# Redesigning a nanobody against a bacterial HNH nuclease domain-containing protein

The target, a bacterial HNH nuclease domain-containing protein, possibly a single domain of it: MAHQVNRTLLNEPFDQLIVLYVWSKATIIPKHDQNEIRKDRCGAWIKFADYGNVNSEYGWEIDHEKPVAKGGTDDLKNLQPLHWRNNRGKGDNWPDWTCSYKSSK

The starting nanobody, numbered sequentially along its chain: QVQLVEYGGGSVQAGGYLRLSCVASGSLSDLPVMGWYRQAPGKERELVASILISGLIRYADSVKGRFTISRDNAKNTVYLQMNSLKPEDTAVYYCAASRIDDATPRYWGQGTQVTVSS

Folding the sequences together gives this model.
């Protein structure tokens, strides 16, 4: 079975504790509540409450920086928060890939 | 190898307080994320509070304003101050931690019982 986006190596949902840890890697936005809204490395705004929500303008997922398809693991250092559009744009491209979406703000 | 040991559980009347502590020991000296879970009989285990080594904190809605988590990073000890306790808080409380190399909390304490009577 192919590895699914936003899943562990075993295609299981990430535990809530891990979701919080990965969220903490997202860039803090000055004058905004860091527990509620941050940006991914591409400049796309993400909301904590919209984790896994691909119907939200602020939806985001946990991405394996080195993709599982290329031998990436569930090491916490290999996990990053990406807006879902950027995760789709990245796909299995690594180490070189280009951001697909940046919030206008 | 990390071992977690919880202290401070017990029985109190509603409106009371308890302070739990979780001491990490063993071969791991760096736990980037730790938290407290609880499980009442017949219910799924739930995350109550979490704290990162950076100090970032998050609480479950059911305990906001009543519980406070804190961490002594030098000692890898996490505390849970529980105020204004309710019978609904009755559960076994578990300390949990993840190492940097795994996206699953692998280290769990034995649990400590908290009982809140009305």

All structures and binding changes described here were predicted by computation, not observed in experiments.

1. The first mutant had isoleucine in place of both Val33 (CDR1) and Arg58 (CDR2). Val33 had packed against the target's Leu17 and Tyr21, while Arg58 had lain against its Leu20 and Phe48 and hydrogen-bonded to its Asn35 backbone. Relative to the starting design, the first incumbent, this mutant was predicted to bind far worse. No reliable pose emerged. Isoleucine cannot supply arginine's hydrogen bond, but either change could have been responsible.

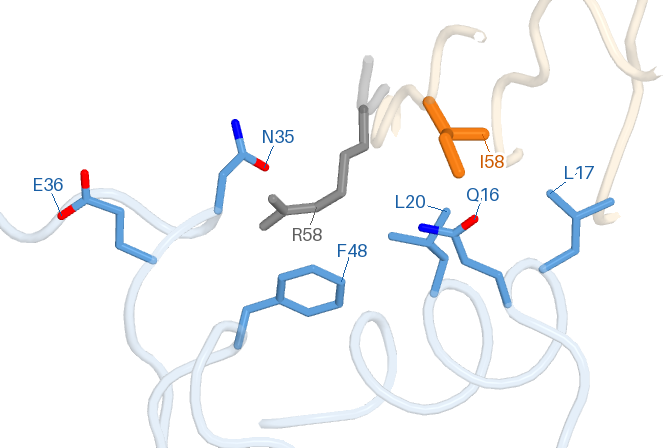
Isoleucine (orange) in place of Arg58 (gray), with the target's residues in blue, including Leu20, Asn35 and Phe48. The close-ups each come from a single predicted structure, whose polar contacts are dashed; the text counts only contacts that most of the models share.

2. Next came histidine in place of Gly35, a CDR1 residue that had only grazed the target's Leu17. With histidine present, the binder's hold was predicted to loosen greatly. The complex could not be modelled with confidence, perhaps because a ring did not fit where there had been no side chain.

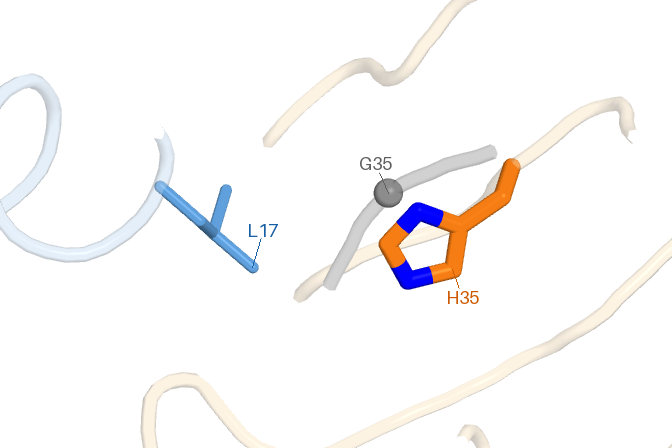
Histidine in place of Gly35, with the target's Leu17.

3. This mutant carried glutamine in place of Ser98 and tyrosine in place of Ala103, both in CDR3. Ser98 had brushed the target's Ile18 and Leu76; Ala103 had nestled against its Phe14 and Asp74, sharing a backbone hydrogen bond with the latter. Binding dropped sharply, according to the model, and the pose became uncertain. Both changes added bulk, so either may have crowded the interface.

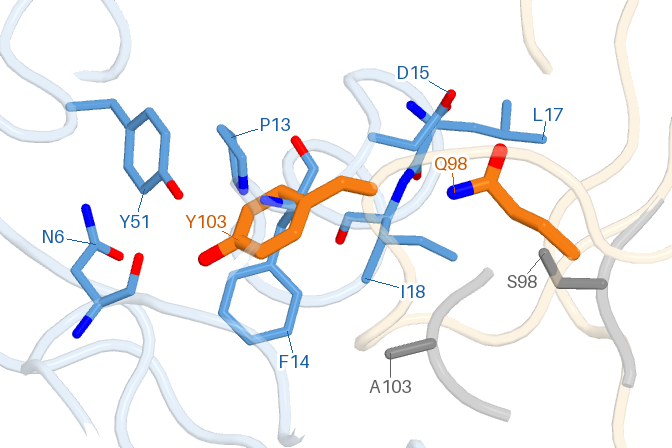
Glutamine in place of Ser98 and tyrosine in place of Ala103, laid onto the earlier design's pose, with target residues including Phe14, Asp15 and Ile18.

4. Histidine in place of Ser98 altered just that light contact with the target's Ile18 and Leu76. Compared with the incumbent, it was expected to bind much more weakly. No dependable pose was found, suggesting that position 98 had too little room for a ring.

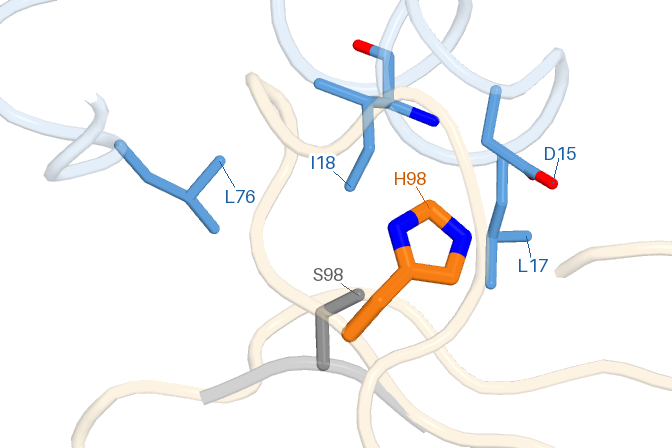
Histidine in place of Ser98, laid onto the earlier design's pose, with the target's Asp15, Leu17, Ile18 and Leu76.

5. Tyrosine in place of Ile57 (CDR2) was paired with glutamate in place of Thr104 (CDR3). The old residues had skimmed the target's Asn35 and Ile18, respectively. With both changes present, the predicted hold weakened severely, leaving no trustworthy pose. Glutamate may have been repelled by the target's acidic Glu12 and Asp15, though the tyrosine's effect could not be separated.

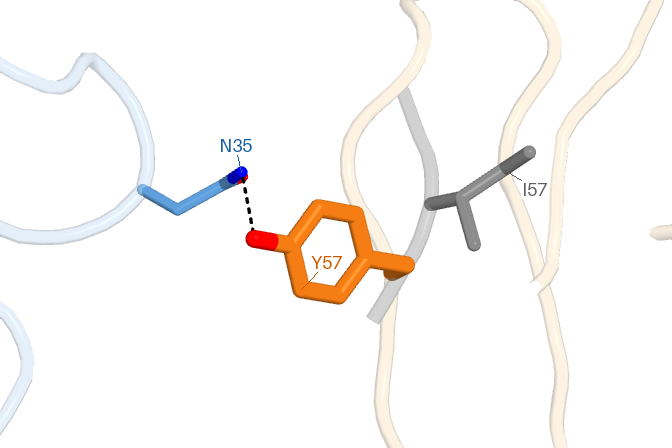
Tyrosine in place of Ile57, with the target's Asn35.

6. Threonine in place of Ser98 added a methyl group beside the target's Ile18 and Leu76, which serine had scarcely reached. Modelled binding held about steady, and the incumbent stayed. Thr98 now packed against Ile18, so the site apparently tolerated a small addition without rewarding it.

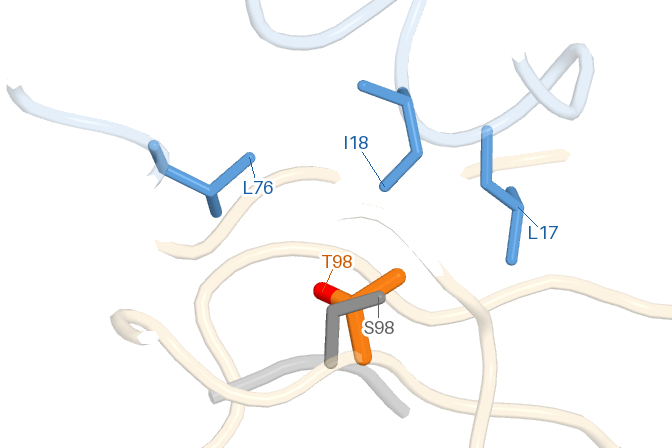
Threonine in place of Ser98, with the target's Leu17, Ile18 and Leu76.

7. This mutant had tryptophan in place of Ile100, a CDR3 residue that had rested on the target's Leu76 and shared a backbone hydrogen bond with it. It was predicted to bind better than the incumbent, and replaced it. Trp100 kept the hydrogen bond but not the packing, while the binder's Pro32 shifted its contact from the target's Tyr21 to Leu76. The binder's Leu52 and Leu56 eased off the target's Leu20 and Gln34, and its Asp102 neared the like-charged target Asp74. A large aromatic ring may have suited the hydrophobic surface around Tyr21 and Leu76, but these contacts did not clearly explain the gain.

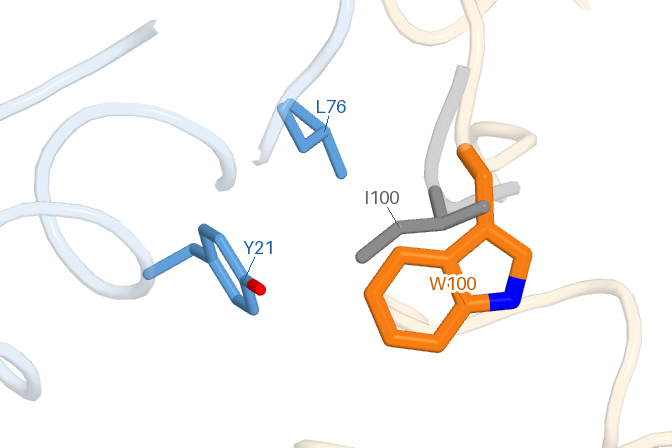
Tryptophan in place of Ile100, with the target's Tyr21 and Leu76.

8. Isoleucine in place of Ser50 altered a CDR2 residue in faint contact with the target's Leu17 and Leu20. With isoleucine there, the hold was expected to loosen drastically. No convincing pose remained. Although the neighbours were hydrophobic, the gap was probably too narrow for a larger, branched side chain.

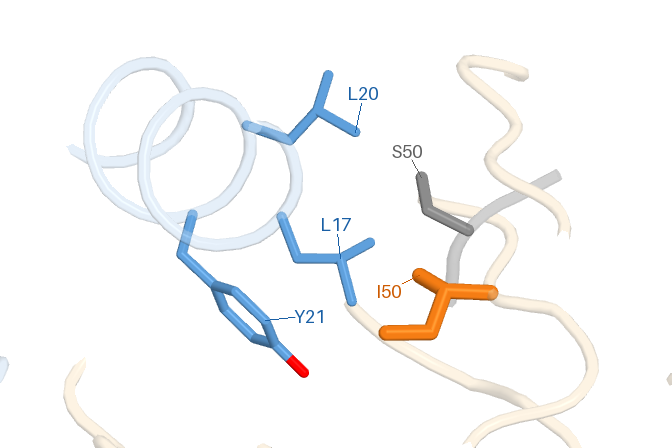
Isoleucine in place of Ser50, with the target's Leu17, Leu20 and Tyr21.

9. Threonine was tried in place of Arg99, a CDR3 residue only marginally touching the target's Leu76. Binding fell, by the model's estimate. Thr99 was just as peripheral, but the binder's Pro32 lost its packing on Leu76, and its Asp102 drew away from the target's Asp74. Arginine may have helped indirectly, by shaping the loop or offsetting nearby negative charge.

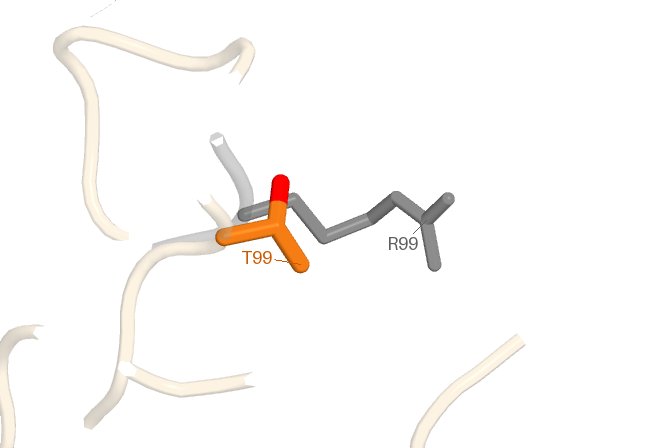
Threonine in place of Arg99, with no target residue close enough to be drawn.

10. Alanine in place of Ser98 came together with arginine in place of Thr104. Both old residues had grazed the target's Ile18, and Thr104 also its Thr8. Relative to the incumbent, this mutant was predicted to bind better, and both changes were carried forward. Ala98 still only brushed Ile18, whereas Arg104 formed a salt bridge with the target's Glu12. The binder's Asp102 also no longer sat close to the target's Asp74. The bridge was a plausible source of the gain, though neither change was made alone.

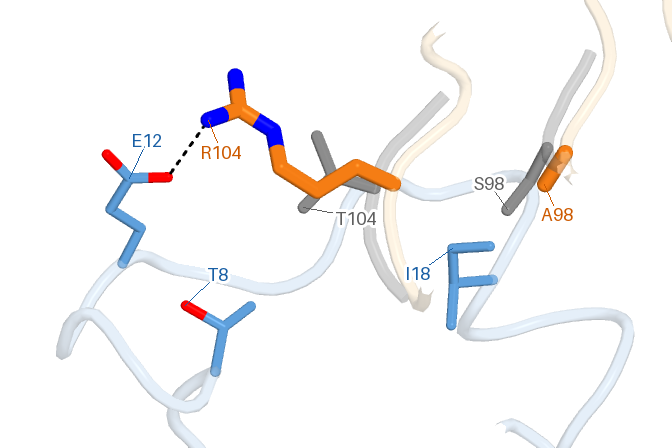
Alanine in place of Ser98 and arginine in place of Thr104, with the target's Thr8, Glu12 and Ile18.

11. Glutamate in place of Asp101 lengthened a CDR3 side chain lying at the fringe of the target's Asp74 and Asp75. With this change, the predicted hold slackened greatly. Glu101 made the same faint contacts, but the binder's Ala103 lost its packing on the target's Phe14 and its backbone bond to Asp74. Since the charge was unchanged, altered loop geometry seemed the likelier cause.

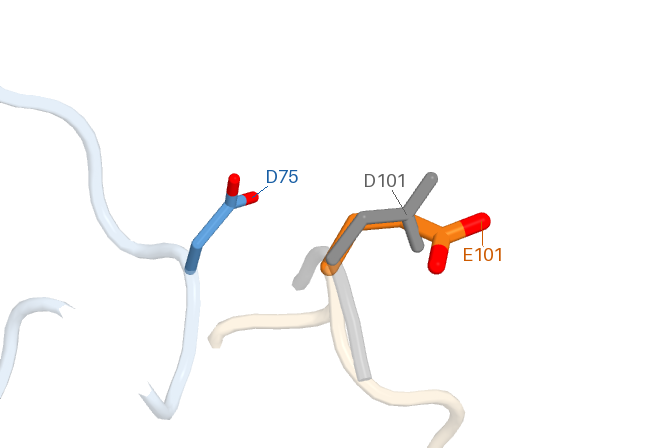
Glutamate in place of Asp101, with the target's Asp75.

12. Lysine was tried in place of Arg104, the salt-bridge partner of the target's Glu12. Computed binding declined. Lys104 formed no bridge and merely skirted the target's Asp15 and Ile18. The binder's Ala103 lost the same two contacts, while its Pro105 gained packing on the target's Leu17. Positive charge alone seemed insufficient; arginine's longer reach and broad guanidinium group probably mattered.

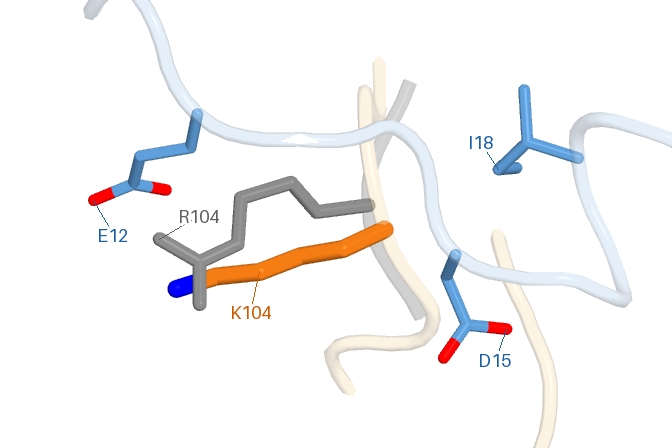
Lysine in place of Arg104, with the target's Glu12, Asp15 and Ile18.

13. Glycine in place of Ser50 removed a side chain that had scarcely met the target's Leu17 and Leu20. This mutant was expected to bind about as well as the incumbent, which was retained. Gly50 remained in light contact, and the binder's Leu52 and Pro105 gained packing on Leu20 and Leu17, respectively. That may have offset Ala103 again losing its Phe14 packing and Asp74 bond with the target. Position 50 seemed to need smallness more than a hydroxyl.

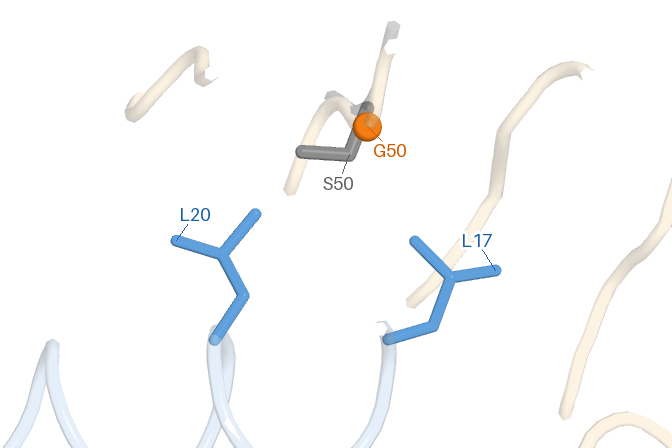
Glycine in place of Ser50, with the target's Leu17 and Leu20.

14. Serine in place of Arg104 removed both length and charge from the residue paired with the target's Glu12. With serine present, the hold was predicted to loosen greatly. Ser104 only grazed the target's Asp15 and Ile18. The salt bridge and the binder's Ala103 bond to the target's Asp74 disappeared, though its Pro105 settled on the target's Leu17. This larger loss than with lysine suggested that charge counted as well as reach.

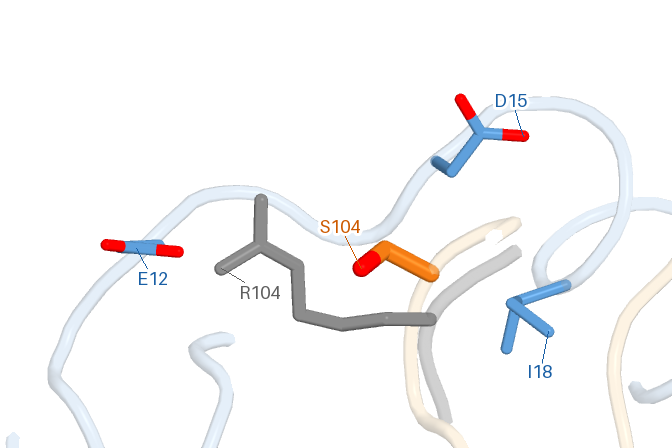
Serine in place of Arg104, with the target's Glu12, Asp15 and Ile18.

15. Glycine was tried in place of Asp101, removing an acid from the edge of the target's Asp74 and Asp75. Binding dropped steeply in the model. Gly101 brushed only Asp75. The binder's Ala103 lost its packing on the target's Phe14 and its bond to Asp74, while Pro105 gained contact with the target's Leu17. As both glutamate and glycine fared badly, aspartate may have been holding CDR3 in shape.

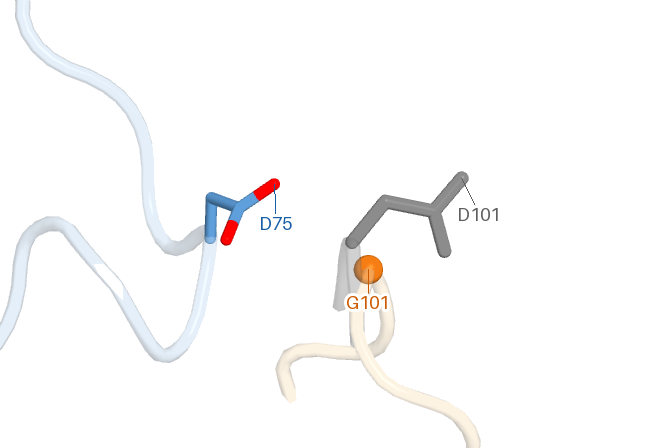
Glycine in place of Asp101, with the target's Asp75.

16. This mutant had valine in place of Met34, a CDR1 residue with minimal contact to the target's Leu17. Relative to the incumbent it was predicted to bind better, and it took over. Val34 touched Leu17 just as lightly, so the contacts did not explain the gain. This position usually faces a nanobody's core, where valine might have steadied the loop.

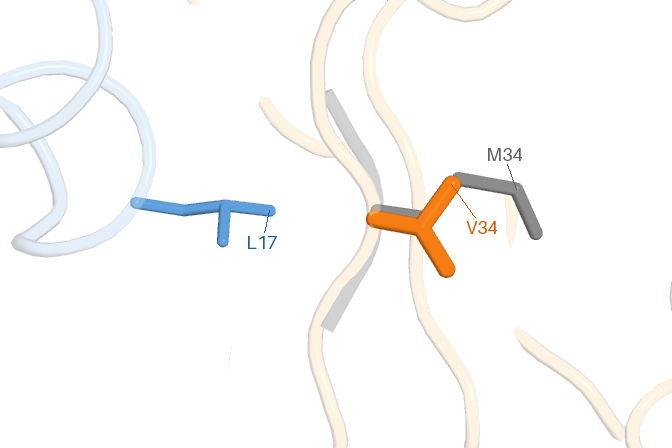
Valine in place of Met34, with the target's Leu17.

17. Glutamate in place of Asp101 was combined with serine in place of Asp102. Both aspartates had bordered the target's Asp74 and Asp75, and Asp102 also its Leu76. With both changes present, the hold was expected to weaken. Glu101 kept its faint contacts, Ser102 skimmed the target's Ile18, Asp74 and Leu76, and the binder's Ile57 gained a backbone hydrogen bond to the target's Asn35. The loss was milder than with glutamate alone, but the incumbent now carried Val34, so serine could not be credited.

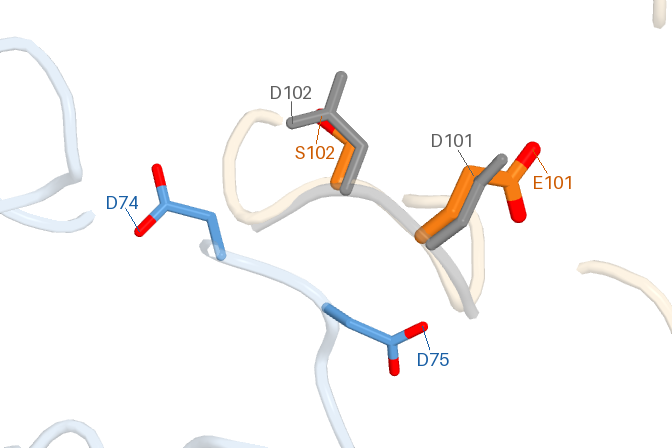
Glutamate in place of Asp101 and serine in place of Asp102, with the target's Asp74 and Asp75.

18. Glutamine was tried in place of Arg58, which had packed on the target's Leu20 and Phe48 and hydrogen-bonded to its Asn35 backbone. Predicted binding fell. Gln58 preserved the packing but lost the bond, probably because it was too short to do both jobs.

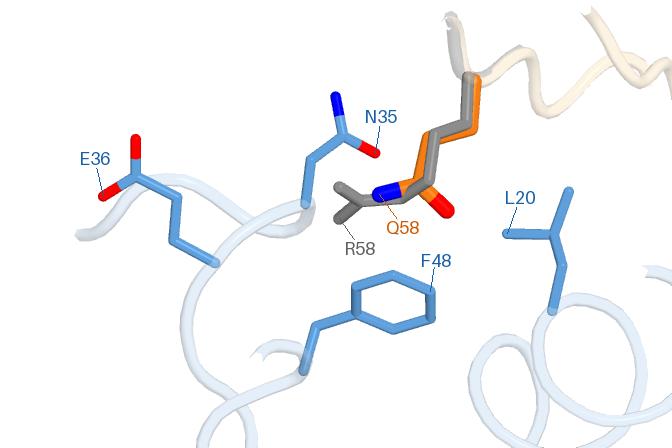
Glutamine in place of Arg58, with the target's Leu20, Asn35, Glu36 and Phe48.

The best design overall was mutant 16, which carried Val34, Ala98, Trp100 and Arg104. It had a confidently modelled interface and was predicted to bind far better than the starting nanobody.

Its sequence: QVQLVEYGGGSVQAGGYLRLSCVASGSLSDLPVVGWYRQAPGKERELVASILISGLIRYADSVKGRFTISRDNAKNTVYLQMNSLKPEDTAVYYCAAARWDDARPRYWGQGTQVTVSS

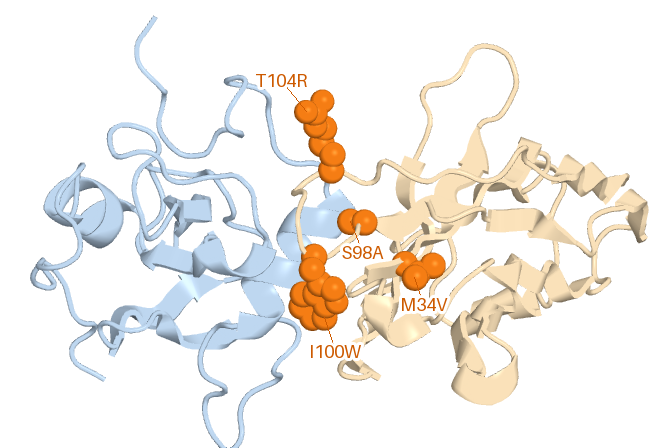
The final complex, with the target in pale blue, the binder in pale orange and the side chains that differ from the start as orange spheres.

The predictions favored hydrophobic cover for the target's helical face at Leu17, Leu20 and Tyr21, supplied by the binder's Pro32, Val33, Leu47 and Leu52. A large aromatic residue suited binder position 100, where tryptophan packed on Tyr21 in the final model and kept its backbone bond to the target's Leu76. The binder's small Ala103 lay against the target's Phe14 and bonded to its Asp74 backbone.

Around that core, the predictions favored arginine at binder position 104, to reach the target's Glu12, and at 58, to span its Leu20, Phe48 and Asn35 backbone. The binder's Tyr37 supplied a hydrogen bond to the target's Asp15. Val34, Arg99 and Asp101 were also preferred in the binder, despite little direct contact.

The changes to avoid, by these predictions, were bulky side chains at binder positions 35, 50 and 98, shorter substitutes for the three arginines, and replacement of Asp101. A residue that hardly touched the target was often far from free to change.